Target, the regulatory protein RecX from Shewanella: MNHALASLARRDHSRNELKLKLLAKGHNALDIERVLDECEAKGYLNDSRYGASVVRSSVLKGHGAARARQAMIAKGLDKEVIQHNLEGCEVDWYAQARAKALKKFGATKPVDAKDRAKRIRYLAGQGFSFDEIAHALDFDPYDME

Starting design, an 84-residue minibinder: GKLTLEESFIMVLQLLDEEDVEELERAAKEEPDPKKIRDAILEVVKRTDLNFSDSFYEYSAEEIAKTFRKIIEIFRRKRRRARR

The site lies toward the target's C terminus. Binder Leu3, Met11, Val12, Leu15, Leu50 and Phe52 gather around target Phe130, while the binder's first helix also meets target Ile120 and the tail that carries Phe139, Pro141, Tyr142 and Met144. All structures and outcomes here come from computation, not from measurement. Each trial alters the incumbent, the best design so far, and is judged against it.

## Trial 1: positions 15 and 49

In p.Leu15Glu/p.Asp49Glu, the outgoing leucine rests against target Ala117, Ile120, Arg121 and Phe130, with a backbone hydrogen bond to Arg121. The aspartate only grazes target Ala124 and Gly125. The pair is predicted to weaken binding, so the start remains the incumbent. No reliable pose emerges. A charge on a largely nonpolar patch is a plausible cost, though the two changes cannot be separated.

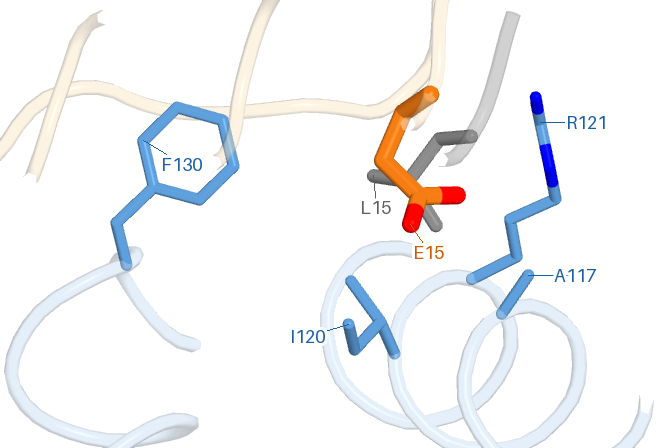
Binder change p.Leu15Glu, with the old side chain gray, the new one orange, and target Ala117, Ile120, Arg121 and Phe130 blue. Only one of the repeated predictions is pictured each time, with dashes for its possible hydrogen bonds; the text counts only contacts that most of the models share.

## Trial 2: positions 2 and 10

The changes p.Lys2Pro/p.Ile10Leu replace a lysine at the fringe of target Tyr94 and Asp131 and an isoleucine lying against target Pro141, Tyr142 and Met144. By the model, this variant is more likely to bind, and it becomes the incumbent. Both new residues keep the old partners, and binder Ser53 now packs against target Asp131. Leucine may suit the helix better than β-branched isoleucine, but either change could be responsible.

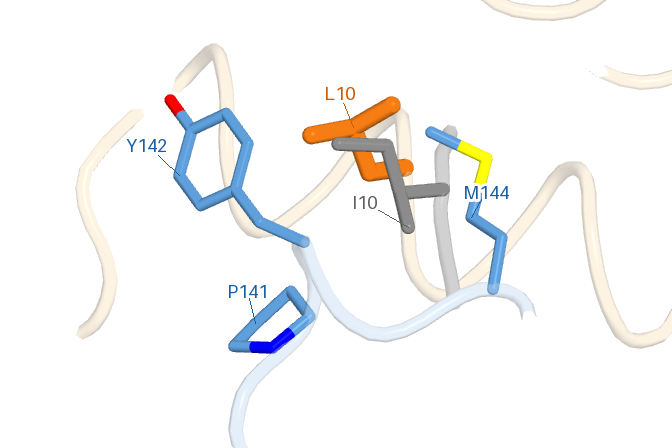
Binder change p.Ile10Leu beside target Pro141, Tyr142 and Met144.

## Trial 3: positions 3 and 14

Before p.Leu3Arg/p.Gln14Leu, binder Leu3 contacts target Phe130, Asp131 and Ala134, its backbone bonding to Asp131. Binder Gln14 hydrogen-bonds to the backbone of target Pro141 and touches Met144. Predicted binding weakens, and both changes are dropped. The model cannot place this variant confidently. Arginine may disrupt nonpolar packing, and leucine cannot supply glutamine's side-chain hydrogen bond.

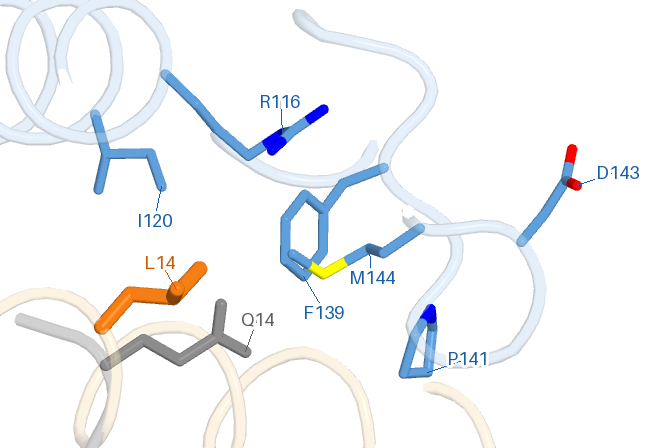
Binder change p.Gln14Leu among target residues including Arg116, Phe139, Pro141 and Met144.

## Trial 4: position 51

The single change p.Asn51Ser affects a loop residue whose backbone hydrogen-bonds to that of target Phe130. Predicted binding is essentially unchanged, so the incumbent keeps asparagine. Serine makes the same bond, as expected of an interaction that uses only main-chain atoms.

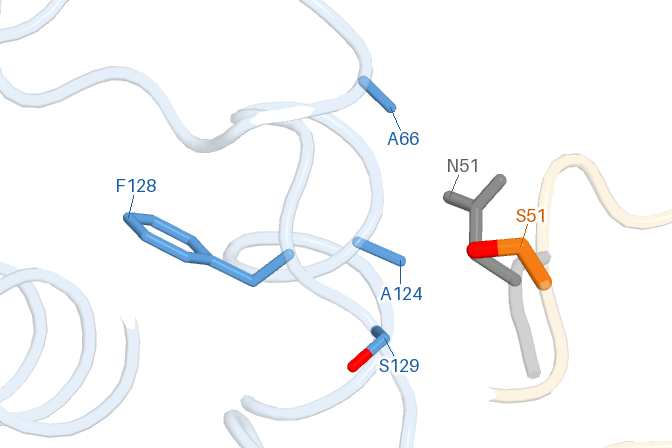
Binder change p.Asn51Ser near target Ala66, Ala124, Phe128 and Ser129.

## Trial 5: positions 15 and 51

The pair p.Leu15Ala/p.Asn51His shortens a leucine that, in the incumbent, touches target Ala117 and Ile120, and replaces the asparagine bonded to target Phe130. It is predicted to strengthen binding greatly, and both changes are carried forward.

Binder Ala15 retains contact with target Ile120 and the backbone bond to Arg121. Binder His51 keeps the Phe130 bond, adds one to the backbone of target Ala124, and settles against target Ala66, Ala124, Gly127, Phe128 and Ser129. Elsewhere, binder Met11 gains target Ala134 and Pro141, while binder Ser53 loses a hydrogen bond to target Asp131. Histidine's polar ring seems to fill a spot that asparagine leaves empty, although the smaller alanine may also help the helix settle.

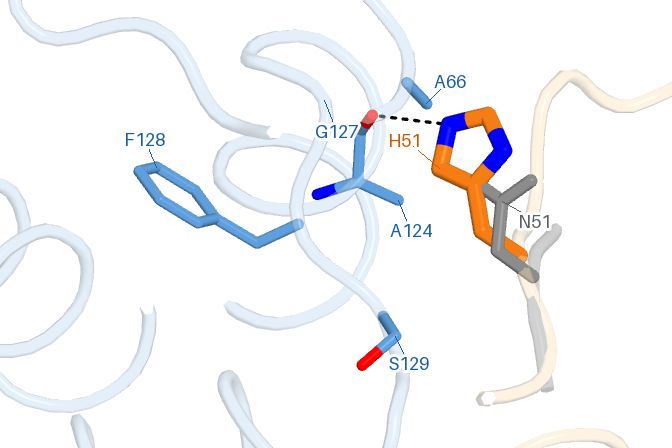
Binder change p.Asn51His with target Ala66, Ala124, Gly127, Phe128 and Ser129.

## Trial 6: positions 6 and 50

With p.Glu6Tyr/p.Leu50Val, the binder exchanges a glutamate hydrogen-bonded to target Tyr142 and a leucine in contact with target Phe130. The model finds the variant far less likely to bind, and the incumbent stands. There is no dependable pose to inspect. Valine may be too short to cover Phe130, or tyrosine too bulky beside the target's tail.

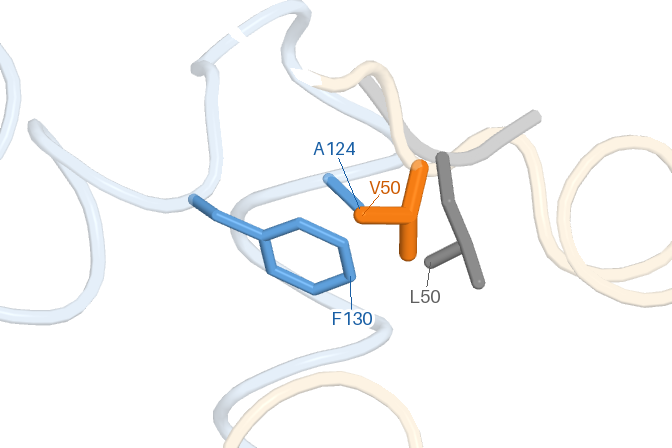
Binder change p.Leu50Val beside target Ala124 and Phe130.

## Trial 7: positions 50 and 78

In p.Leu50Met/p.Lys78Arg, the original residues lean on target Phe130 and Met144, respectively. Together the changes are predicted to weaken binding, and neither is kept. Those contacts persist, methionine adds target Ala124, and arginine bonds to the backbone of target Tyr142. Binder Ser53 regains its bond to target Asp131, but binder His51 loses target Phe128 and Ser129. Disturbing the histidine may cost more than the additions return.

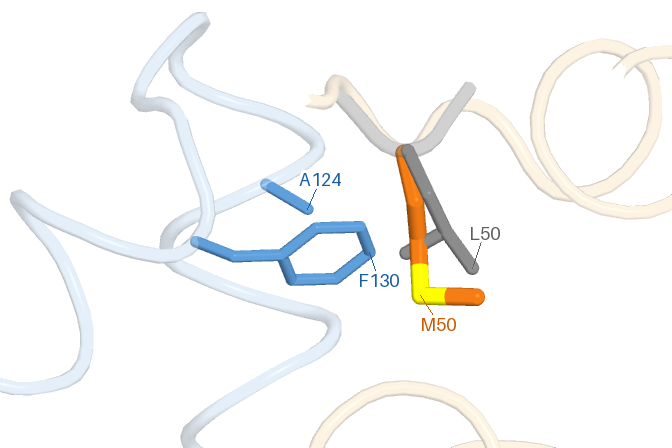
Binder change p.Leu50Met beside target Ala124 and Phe130.

## Trial 8: positions 52 and 75

Two phenylalanines are replaced in p.Phe52Trp/p.Phe75Met, the first touching target Phe130 and the second target Met144. Predicted binding is much weaker, leaving the incumbent in place. Each replacement keeps its partner. Despite added contacts at binder Asp49 and Ser53, binder His51 loses packing against target Ala124 and Phe128, and binder Met11 loses target Pro141. The larger indole may displace the binder's loop, or methionine may support the fold less well.

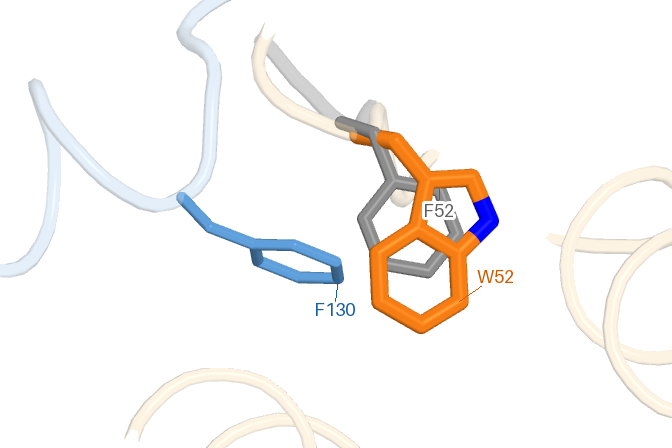
Binder change p.Phe52Trp next to target Phe130.

## Trial 9: positions 7 and 11

The changes p.Glu7Asp/p.Met11Gln fall in the first helix. The glutamate lies against target Pro141 and Tyr142, and the methionine among target Ile120, Phe130, Ile133, Ala134, Phe139 and Pro141. By the model, the variant is far less likely to bind and is set aside. Its placement is uncertain. Burying a polar amide in that hydrophobic pocket is probably costly, and the shorter aspartate may contribute.

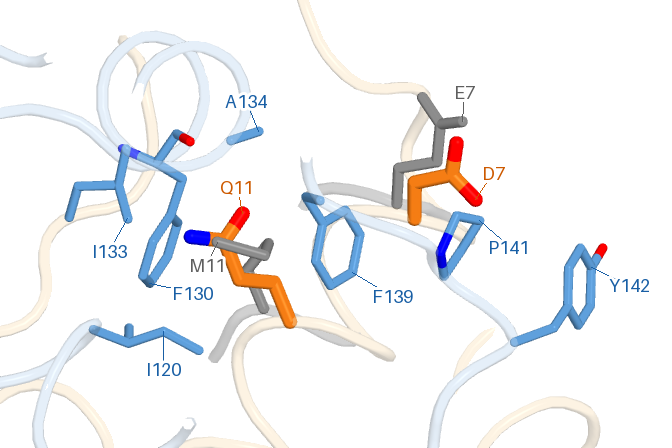
Binder changes p.Glu7Asp/p.Met11Gln with target Ile120, Phe130, Ile133, Ala134, Phe139, Pro141 and Tyr142.

## Trial 10: position 54

The change p.Asp54Pro replaces a helical residue that just brushes target Gln83. The model rates binding about equally likely, and the incumbent is retained. Proline makes no persistent target contact, suggesting that this position contributes little to the interface.

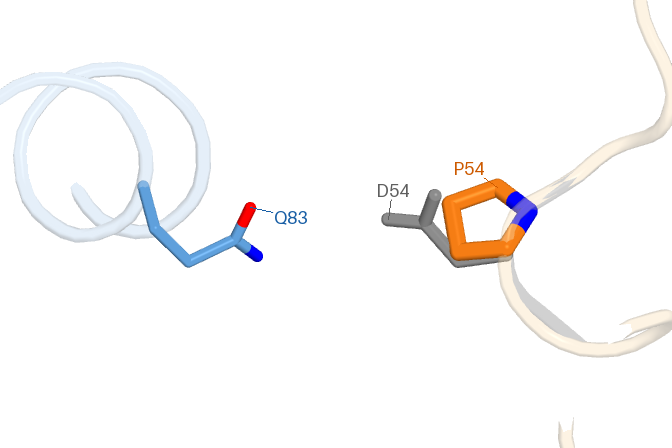
Binder change p.Asp54Pro near target Gln83.

## Trial 11: positions 51 and 79

In p.His51Leu/p.Arg79Val, the histidine spans target Ala66, Ala124 and Gly127 through Ser129, whereas the arginine scarcely reaches target Ala113 and Met144. The combination is predicted to weaken binding and is not adopted. Leucine keeps only target Ala66, Gly127 and the Phe130 backbone bond. Valine has no lasting contact, though binder Lys78 gains a bond to the backbone of target Tyr142. Losing histidine's wider packing and its Ala124 hydrogen bond is the likelier cause.

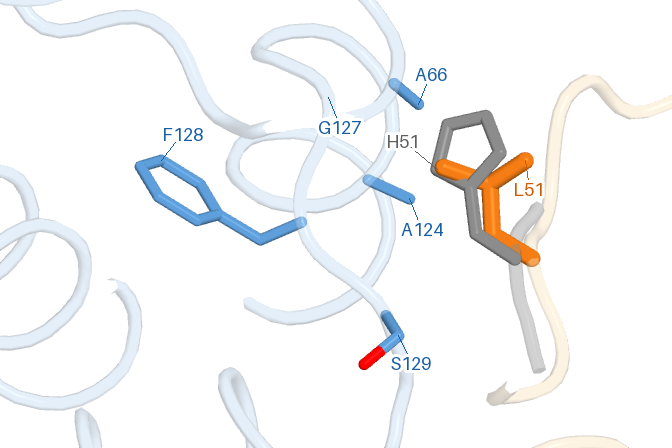
Binder change p.His51Leu with target Ala66, Ala124, Gly127, Phe128 and Ser129.

## Trial 12: position 12

The change p.Val12Met lengthens a side chain that touches target Phe130. It is predicted to strengthen binding and joins the incumbent. Methionine has the same partner, so the contacts alone do not explain the gain. A flexible, unbranched chain may fit the ring more closely, and methionine generally favors helices more than valine does.

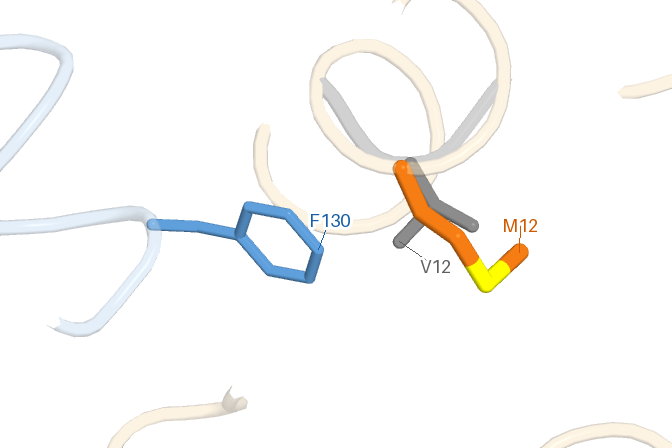
Binder change p.Val12Met next to target Phe130.

## Trial 13: positions 11 and 51

Larger aromatics enter with p.Met11Trp/p.His51Tyr, replacing the methionine in the pocket beside target Ile133 and the histidine bonded to target Ala124. The variant is less likely to bind, by the model, so the incumbent stays.

Tryptophan keeps the pocket contacts and adds target Leu137. Tyrosine bonds to target Gln70 but gives up Ala124 and Phe128. Binder Ser53 gains contacts with target Asp131, while binder Glu7 loses target Pro141 and Tyr142, and binder Leu10 loses target Met144. The extra bulk may pry the first helix away from the target's tail.

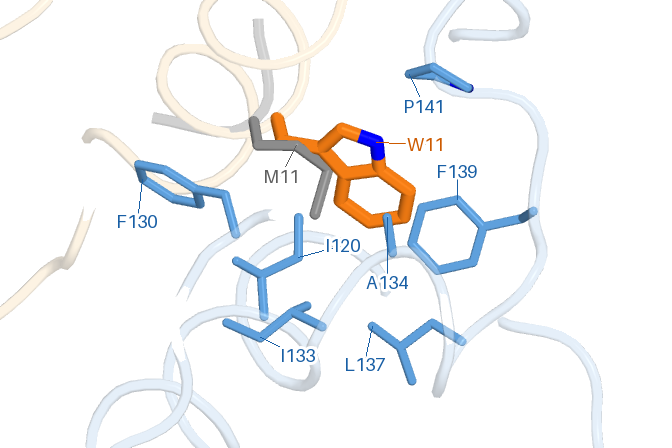
Binder change p.Met11Trp among target Ile120, Phe130, Ile133, Ala134, Leu137, Phe139 and Pro141.

## Trial 14: position 12

With p.Met12Trp, an indole replaces the methionine resting on target Phe130. Predicted binding weakens, and methionine stays. Tryptophan still meets Phe130, but binder His51 loses target Gly127 and Ala124, including the Ala124 hydrogen bond. Bulk here appears to unsettle the binder loop that shares Phe130.

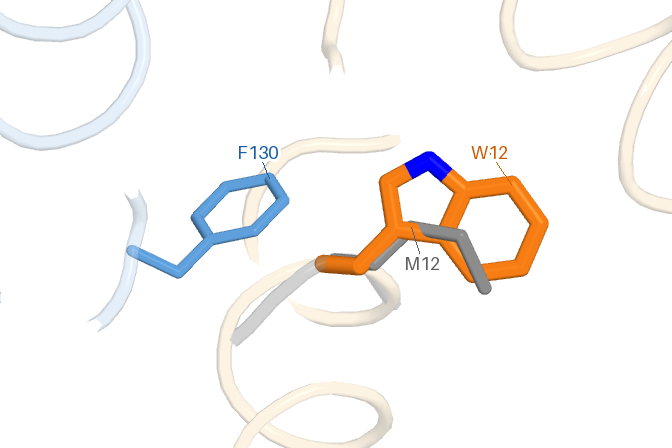
Binder change p.Met12Trp next to target Phe130.

## Trial 15: positions 12 and 78

The pair p.Met12Ile/p.Lys78Asp alters residues touching target Phe130 and Met144, respectively. It is predicted to weaken binding sharply and is discarded. Both contacts survive and binder Ser53 bonds to target Asp131, but binder Met11 loses target Pro141 and binder His51 loses target Phe128. Isoleucine restores valine's β-branching, and aspartate brings negative charge near the target's acidic tail. Either could contribute.

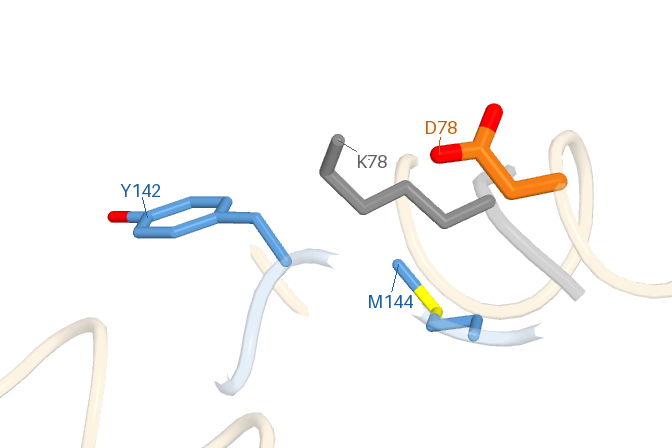
Binder change p.Lys78Asp beside target Tyr142 and Met144.

## Trial 16: positions 6 and 79

In p.Glu6Lys/p.Arg79Met, the glutamate hydrogen-bonds to target Tyr142 and the arginine skims target Ala113 and Met144. Predicted binding holds about level, and the incumbent is unchanged. Lysine only grazes Tyr142, and methionine finds no stable partner. The glutamate's bond thus looks dispensable, suggesting that trial 6 suffers from its valine or from tyrosine's bulk.

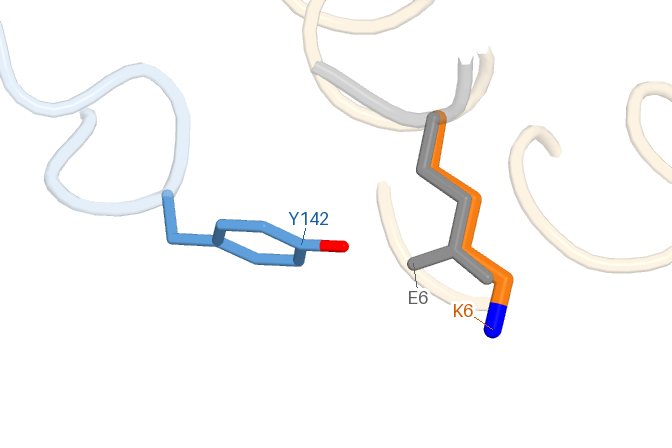
Binder change p.Glu6Lys near target Tyr142.

## Trial 17: position 2

The change p.Pro2Lys restores the starting residue where proline lightly touches target Tyr94 and Asp131. The model sees no clear difference in binding, so proline remains. Lysine makes the same marginal contacts, which points to binder Leu10 as the probable source of the gain in trial 2.

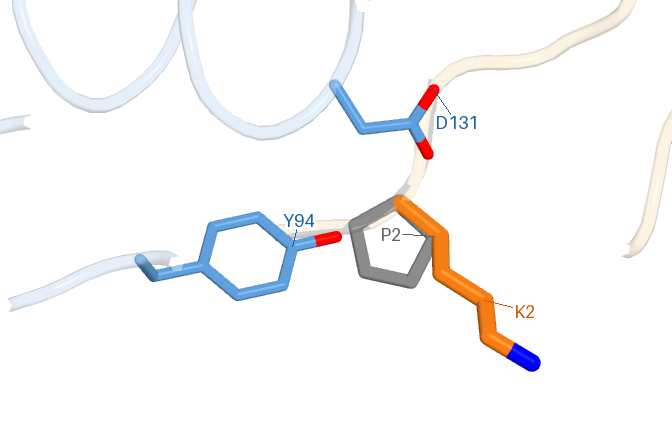
Binder change p.Pro2Lys near target Tyr94 and Asp131.

## The overall best

The incumbent from trial 12 ranks highest in the series. It carries p.Lys2Pro/p.Ile10Leu/p.Val12Met/p.Leu15Ala/p.Asn51His, has a confidently modelled interface, and is predicted to be far more likely to bind than the start.

Final design: GPLTLEESFLMMLQALDEEDVEELERAAKEEPDPKKIRDAILEVVKRTDLHFSDSFYEYSAEEIAKTFRKIIEIFRRKRRRARR

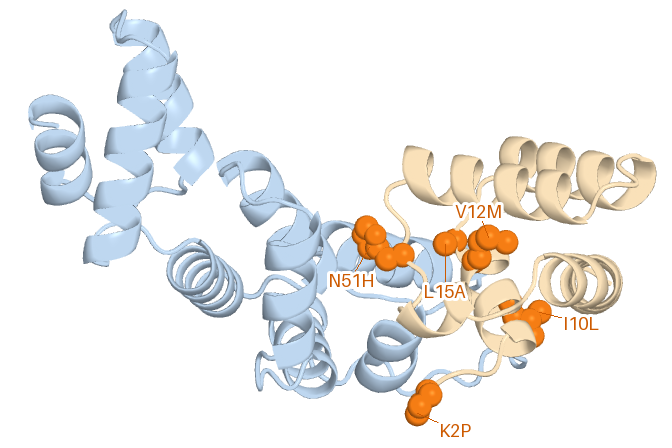
The whole final complex, with the target pale blue, the binder pale orange, and side chains that differ from the start as orange spheres.

## What this target wants

The predictions favor a close-fitting hydrophobic collar around target Phe130, formed by binder Leu3, Met11, Met12, Leu50 and Phe52. Binder Met11 also fills the pocket lined by target Ile120, Ile133 and Phe139. At binder position 12, single changes rank methionine above both valine and tryptophan. At position 51, histidine appears best suited, combining packing with a hydrogen bond to the backbone of target Ala124, though its gain comes together with the small binder Ala15.

Along the target's tail, the favored design packs with binder Glu7, Leu10, Phe75 and Lys78, while binder Gln14 hydrogen-bonds to target Arg116 and the Pro141 backbone. Binder positions 2, 6, 54 and 79 each tolerate at least one quite different side chain.

Mostly on the evidence of paired changes, the predictions disfavor charged or polar side chains at binder positions 3, 11 and 15, an acid at 78, valine or methionine at 50, and tryptophan at 11, 12 or 52. They also argue against seeking extra contacts at the expense of binder His51 or of the first helix's fit along the target's tail.